# Fitting a nanobody to a Burkholderia glutamyl-tRNA amidotransferase

A surface that mixes greasy side chains with acidic ones poses a chemical problem: a binder must cover the first without stranding the second away from water or a polar partner. Here that surface spans helix, strand and loop in a Burkholderia glutamyl-tRNA amidotransferase, possibly a single domain of it. Every structure and binding outcome below is computed, and none is measured.

Target sequence: MKRSHTGPSRNYLRRDKRMQPHTKDSYRDPKRPTGDHVCEGCGAVCDAGRWTWSATALDGRQLECPACKRMRENVPAGELVLHGEYLRAHRSTILKLLEHQADLETSEHALERIMDIEKSAESLIVRTTGVHMVRRLGEALLRAHHGDLAINYRDGEDVLRAHWTRDEA

Starting nanobody: QVQLVESGGGLVQAGGSLRLSCAASGSISGFFLTGWYRQAPGKQRELVATITNRGSTSYADSVKGRFTISRDNAKNTVYLQMNSLKPEDTAVYYCRHVGYADLKLGPYWGQGTQVTVSS

Backbone model:
Amino acid sequence: MKRSHTGPSRNYLRRDKRMQPHTKDSYRDPKRPTGDHVCEGCGAVCDAGRWTWSATALDGRQLECPACKRMRENVPAGELVLHGEYLRAHRSTILKLLEHQADLETSEHALERIMDIEKSAESLIVRTTGVHMVRRLGEALLRAHHGDLAINYRDGEDVLRAHWTRDEA
Amino acid sequence: QVQLVESGGGLVQAGGSLRLSCAASGSISGFFLTGWYRQAPGKQRELVATITNRGSTSYADSVKGRFTISRDNAKNTVYLQMNSLKPEDTAVYYCRHVGYADLKLGPYWGQGTQVTVSS
């Protein structure tokens, strides 16, 4: 089955329509810059509108990338809440899984990042600069630790929210 | 916690060679971009060489053909091989990693290692 515990999702929308708000995202649709640009905050390079981890020298023009802008302004694109007694009992292992998956996602897609993690006794709240990071982390939790994953997508919201829960230790 | 420790600096004659190492306390396979920077007294810190997690490299014009950056994931270490050294290469050399450590995205900096090239 290509979806196991994603929330109630219909295979019919743009596949993806629930993932693409109809409002223009000021963090993702600036005029495409010409030439090589380097983000002063993280060092990612923009070439033809595409941000990557390139080994470009610092002779490119400085331009803050959309992900660093979201981090500086504290404006996430995604939020994943982890909750339950299993999390309390397996916190260290789960944090390692999240980091490994974030490494993979960010290395492949420079604008997809974890911005912060808010910790409490029975929950973690992970905020991200991109929606694909939320999906990647949620699916990795399901594969490794099972539980239940719900993805909530509401019209007019600029943030993709997901909840992963597991109560059995 | 990631800790970066540079080593391999020292005093060397012009024309000589040094190999700098930047050892990380954890795996560097998730470090997307690593750079060597240098700062001479009274000057601004400048980028010398970069390497990505996929092995792509770039060099400042002043060191092209003389310096080589490389990484060894098994040893959690990035290297800067410096050949044909000149007095103007004298500086404190720093490594900088961009990647996650403890779920926090860098950059992370080392403390630096002194390189002095005598004529």

Numbering is sequential along each chain and follows no antibody scheme. Each round makes substitutions in the nanobody template, the best design so far, which changes only when a variant outperforms it.

## 1. Position 103

What does Leu103 to Pro do in CDR3? The variant is predicted to bind far more weakly. Leucine rests against target Leu95, Leu98, Glu99 and Ile117, and its backbone hydrogen-bonds to Glu99. With proline, no reliable binding geometry emerges. Proline has less reach and no backbone NH, so it may spoil both interactions.

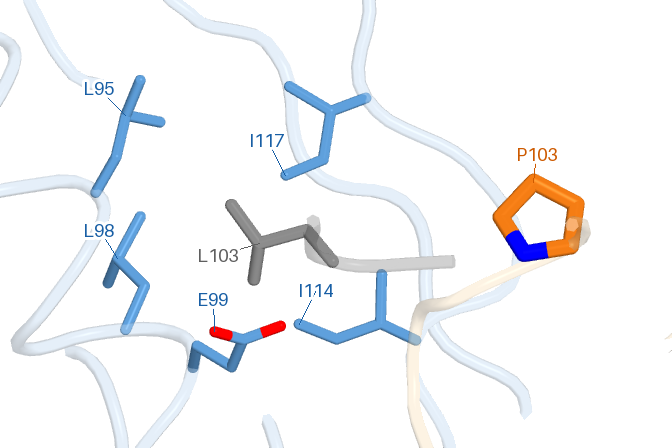
Leu103 to Pro, overlaid on the template's pose near target Leu95, Leu98, Glu99 and Ile117, with the old side chain gray, the new one orange and target residues blue. These views use one predicted model apiece and draw its polar contacts as dashes; the discussion ignores those that don't recur across predictions.

## 2. Position 100

How does Tyr100 to Phe, also in CDR3, fare? A much weaker binder is expected. Tyrosine lies against target Glu99, Ala102, Asp103, Thr106 and Ile114, hydrogen-bonding to Thr106 and the Ile114 backbone. Phenylalanine retains only the packing on Asp103 and Thr106, and binder Leu103 loses target Leu95 and Leu98. The hydroxyl probably holds the ring in place.

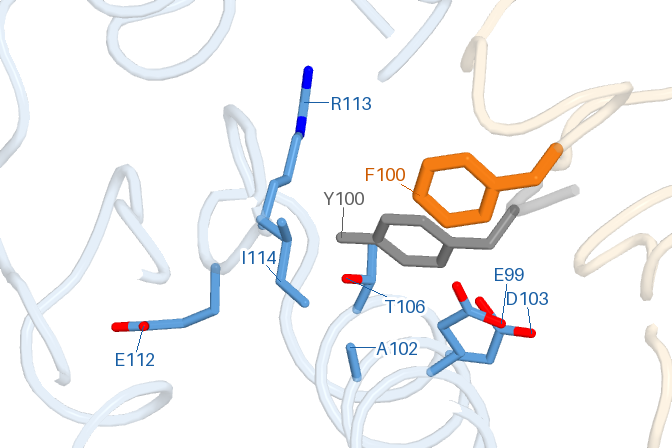
Tyr100 to Phe beside target Asp103, Thr106 and Ile114.

## 3. Positions 30, 52, 98 and 100

What follows from Gly30 to Gln, Thr52 to Glu, Val98 to Ala and Tyr100 to Glu together? Predicted binding is far weaker. Gly30 only grazes the target, but Thr52 covers target Ser54 and Ala55, and Val98 meets target Trp53. The variant cannot be placed with confidence. Glu100 might be repelled by target Glu99 and Asp103, though no substitution is isolated.

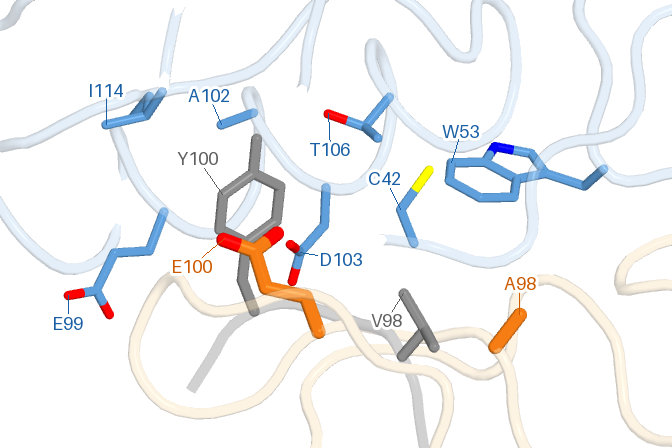
Tyr100 to Glu and Val98 to Ala near target Trp53, Glu99 and Asp103.

## 4. Positions 103 and 105

What about Leu103 to Tyr with Leu105 to Glu? This pair is expected to make a much weaker binder. The nanobody adopts a different pose, with Tyr103 against target Met71 instead of the patch around Leu98. Leu105 leans on target Arg113, but glutamate finds no lasting partner, despite its opposite charge.

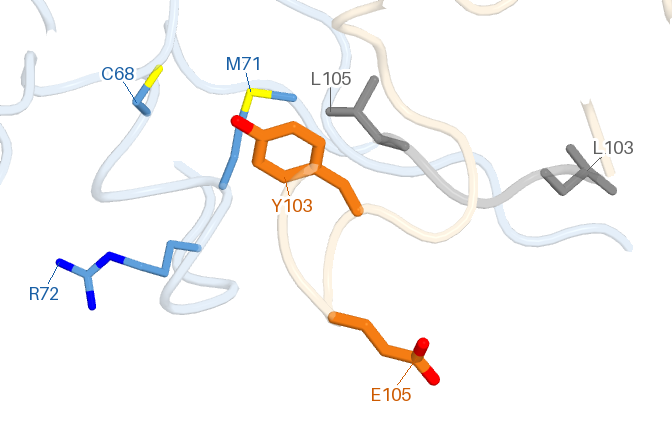
Leu103 to Tyr and Leu105 to Glu near target Cys68, Met71 and Arg72, with the template overlaid on the variant's pose.

## 5. Positions 33 and 100

How do Leu33 to Asp, in CDR1, and Tyr100 to Ile combine? They are predicted to weaken binding greatly. The pose shifts, and position 33 moves from target Gly43 to Trp53. Ile100 merely brushes target Asp103, while binder Leu103 again loses target Leu95 and Leu98. New contacts elsewhere, including framework Tyr37 against target Leu58, apparently do not compensate.

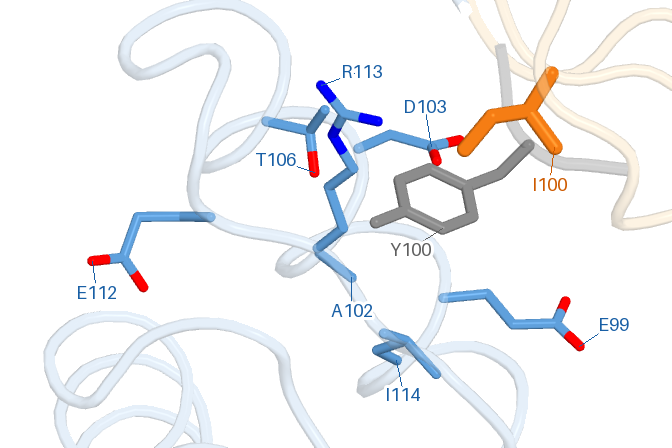
Tyr100 to Ile near target Asp103, Thr106 and Ile114.

## 6. Position 32

What is the effect of Phe32 to Lys in CDR1? Predicted binding is about the same, so the template stays. Lysine preserves the ring's contacts with target Trp53, Asp103, Thr106 and Ser107, adding a salt bridge to Asp103 and a hydrogen bond to Ser107. The cost of removing water from these polar groups may cancel the benefit.

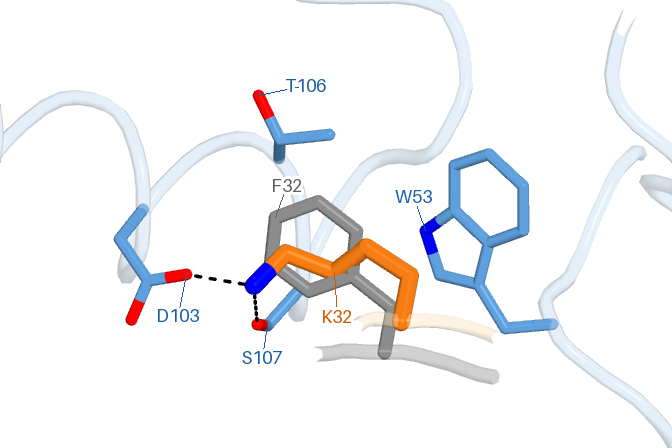
Phe32 to Lys among target Trp53, Asp103, Thr106 and Ser107.

## 7. Position 100

Where does Tyr100 to Trp lead? The design is expected to bind much more weakly. Tyrosine's fit between target Thr106 and Ile114 gives way to no dependable pose. Tryptophan can donate a hydrogen bond, but its bulk and geometry may not suit this space.

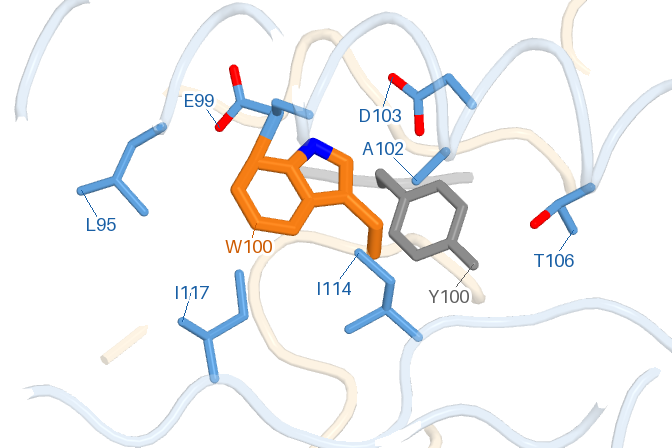
Tyr100 to Trp near target Ala102, Thr106 and Ile114.

## 8. Position 105

What happens with Leu105 to Phe in CDR3? The variant is predicted to bind more tightly and becomes the template. Leucine packs only against target Arg113, whereas phenylalanine also reaches Cys42, Trp53, Met71 and Thr106. The broad ring seems to fill a largely hydrophobic hollow, outweighing binder Tyr100's lost contact with target Glu99.

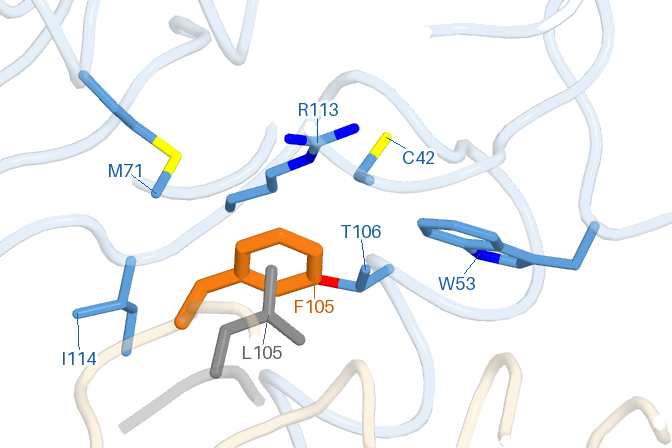
Leu105 to Phe among target Cys42, Trp53, Met71, Thr106 and Arg113.

## 9. Positions 30 and 107

What comes of Gly30 to Asp and Pro107 to Glu? No real change in binding is predicted, and neither is kept. Before and after, position 30 only skims target Asp103, and position 107 target Gly41. Both new charges probably remain in water at the rim.

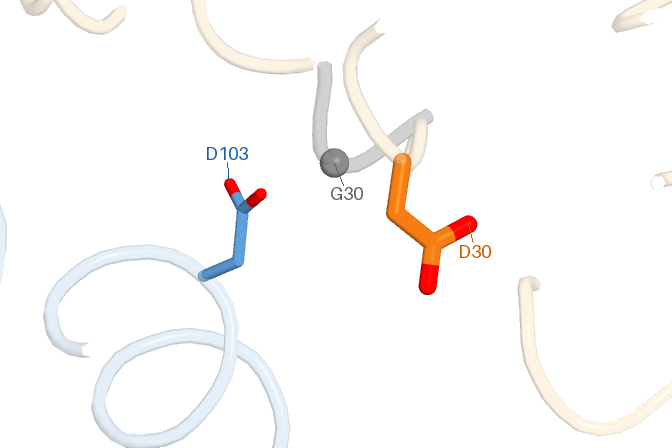
Gly30 to Asp near target Asp103.

## 10. Positions 32, 98, 102 and 105

How do Phe32 to Ala, Val98 to Ile, Asp102 to Ala and Phe105 to Asn perform? The result is expected to be a far weaker binder. In a shifted pose, Ala32 loses target Trp53 and Thr106, Ile98 loses target Cys42, and Ala102 forfeits a salt bridge to target Lys119. Asn105 makes no steady contact. Removing the rings around Trp53 is a plausible cause, but unproven.

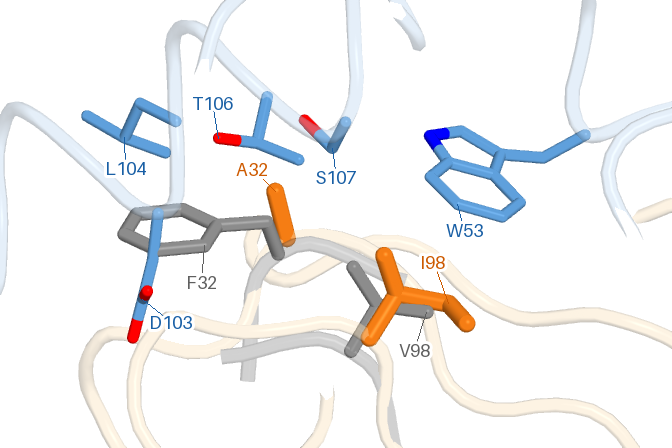
Phe32 to Ala and Val98 to Ile near target Trp53, Asp103 and Ser107, with the template overlaid on the variant's pose.

## 11. Positions 54, 102, 103 and 105

What do Arg54 to Asp, Asp102 to Ser, Leu103 to Arg and Phe105 to Leu yield? Together they are predicted to bind more weakly. The pose shifts, with position 54 still free of lasting contacts. Ser102 loses the bridge to target Lys119, Arg103 leaves target Leu98, Glu99 and Ile117, and Leu105 misses target Met71 and Thr106. Reduced hydrophobic packing may explain the decline.

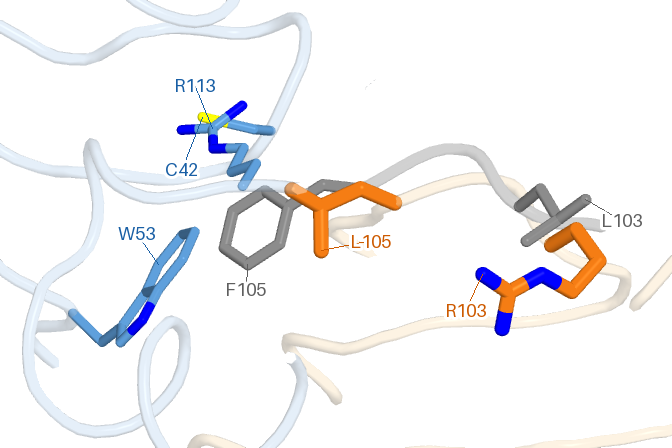
Phe105 to Leu and Leu103 to Arg, with target Cys42, Trp53 and Arg113 drawn and the template overlaid on the variant's pose.

## 12. Positions 100 and 107

What results from Tyr100 to Asn with Pro107 to Val? A stronger binder is expected, and both substitutions enter the template. Asparagine trades tyrosine's packing and hydrogen bonds for a hydrogen bond to target Asp103. Valine settles against target Cys42, where proline only grazed Gly41, and CDR2 contacts rearrange. Tyrosine is therefore replaceable, perhaps by a neutral polar group that fits, though Val107 may deserve the credit.

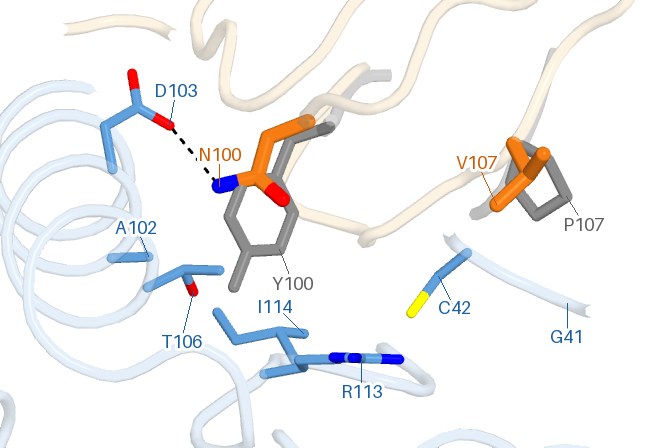
Tyr100 to Asn and Pro107 to Val near target Cys42, Asp103 and Thr106.

## 13. Positions 30, 31, 53 and 58

How do Gly30 to Phe and Phe31 to Val in CDR1 fare with Asn53 to Phe and Ser58 to Gly in CDR2? Tighter binding is predicted, and all four are carried forward. Phe30 replaces a backbone hydrogen bond to target Asp103 with packing on Asp103 and Ser107. Phe53 exchanges a hydrogen bond to target Ser107 for packing on it and target Trp53. Position 31 stays unengaged.

Gly58 gives up serine's packing and its hydrogen bond to the target Ala57 backbone. Binder Leu47 and Thr50 now meet target Leu58, while binder Val107 leaves target Cys42. The added aromatic cover may drive the gain, but the substitutions are not tested separately.

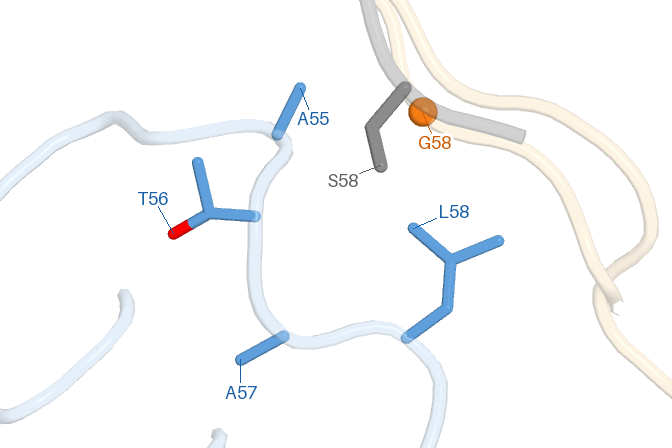
Ser58 to Gly beside target Ala55, Thr56, Ala57 and Leu58.

## 14. Positions 32 and 58

What do Phe32 to Tyr and Gly58 to Ala bring? Expected binding is essentially unchanged, so the template stands. Tyrosine keeps the ring's contacts and adds packing and a hydrogen bond at target Asp103, the latter to its backbone. Alanine meets target Ala55 more fully than glycine, but binder Thr50 loses target Leu58. These effects may offset each other.

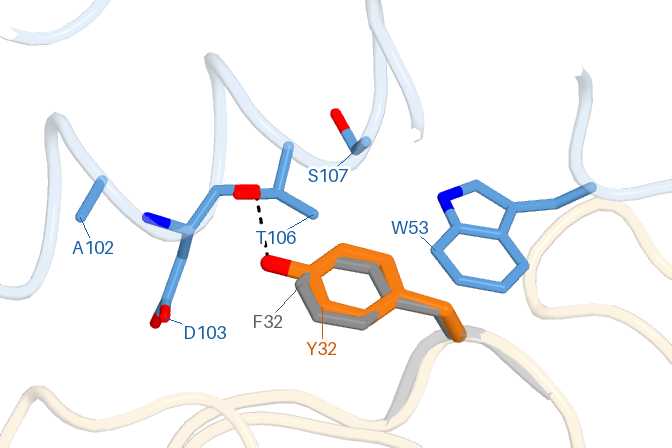
Phe32 to Tyr among target Trp53, Asp103, Thr106 and Ser107.

## 15. Positions 29, 32, 53 and 105

What about Ser29 to Lys, Phe32 to Tyr, Phe53 to Tyr and Phe105 to His? This variant is predicted to bind more weakly. Lys29 loses serine's hydrogen bond to target Asp103 and only brushes Glu99. Both tyrosines preserve their packing, and Tyr53 hydrogen-bonds to the target Ser107 backbone. His105 gains a hydrogen bond to target Arg113 but loses Cys42 and Thr106. The new polar contacts apparently cannot repay the losses at 29 and 105.

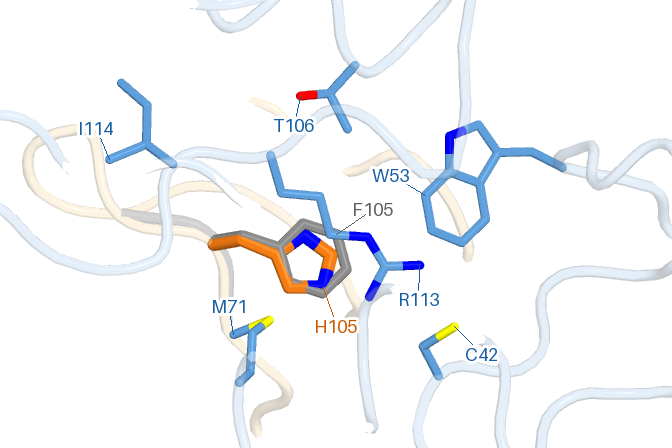
Phe105 to His among target Cys42, Trp53, Met71, Thr106 and Arg113.

## What this target wants

The best design comes from round 13 and retains the substitutions of rounds 8 and 12. It is predicted to bind far more tightly than the start, with a confidently modelled interface.

Final nanobody: QVQLVESGGGLVQAGGSLRLSCAASGSISFVFLTGWYRQAPGKQRELVATITFRGSTGYADSVKGRFTISRDNAKNTVYLQMNSLKPEDTAVYYCRHVGNADLKFGVYWGQGTQVTVSS

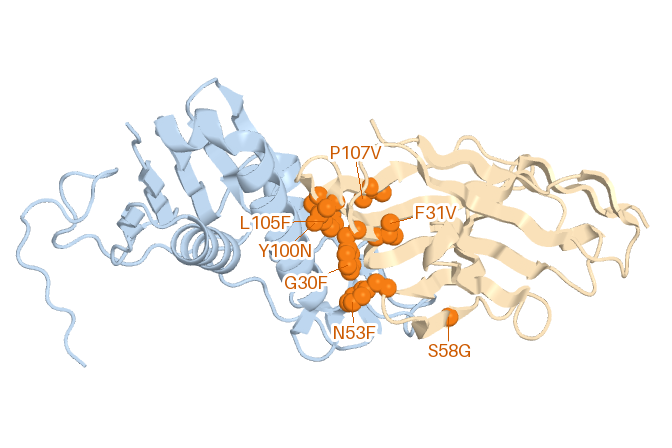
The whole final complex, with the target pale blue, the binder pale orange and side chains that differ from the start as orange spheres.

The predictions favor hydrophobic cover around target Trp53. Binder Phe105, the only substitution to improve predicted binding alone, sits among target Cys42, Trp53, Met71, Thr106 and Arg113. Binder Phe32, Leu33, Phe53 and Val98 also meet Trp53, and position 32 tolerates lysine or tyrosine. Leucine is favored at binder position 103, against target Leu98 and Ile117.

Along the target helix, the favored arrangement has small, neutral hydrogen-bonding groups, binder Ser29 and Asn100, facing target Asp103, with binder Phe30 packed alongside. Tyrosine also serves at position 100.

The predictions argue against proline at binder position 103 and phenylalanine or tryptophan at 100. Less certainly, because they come with other substitutions, they disfavor glutamate or isoleucine at 100, tyrosine or arginine at 103, and smaller or polar side chains at 105. Extra hydrogen bonds and salt bridges do not by themselves ensure tighter predicted binding.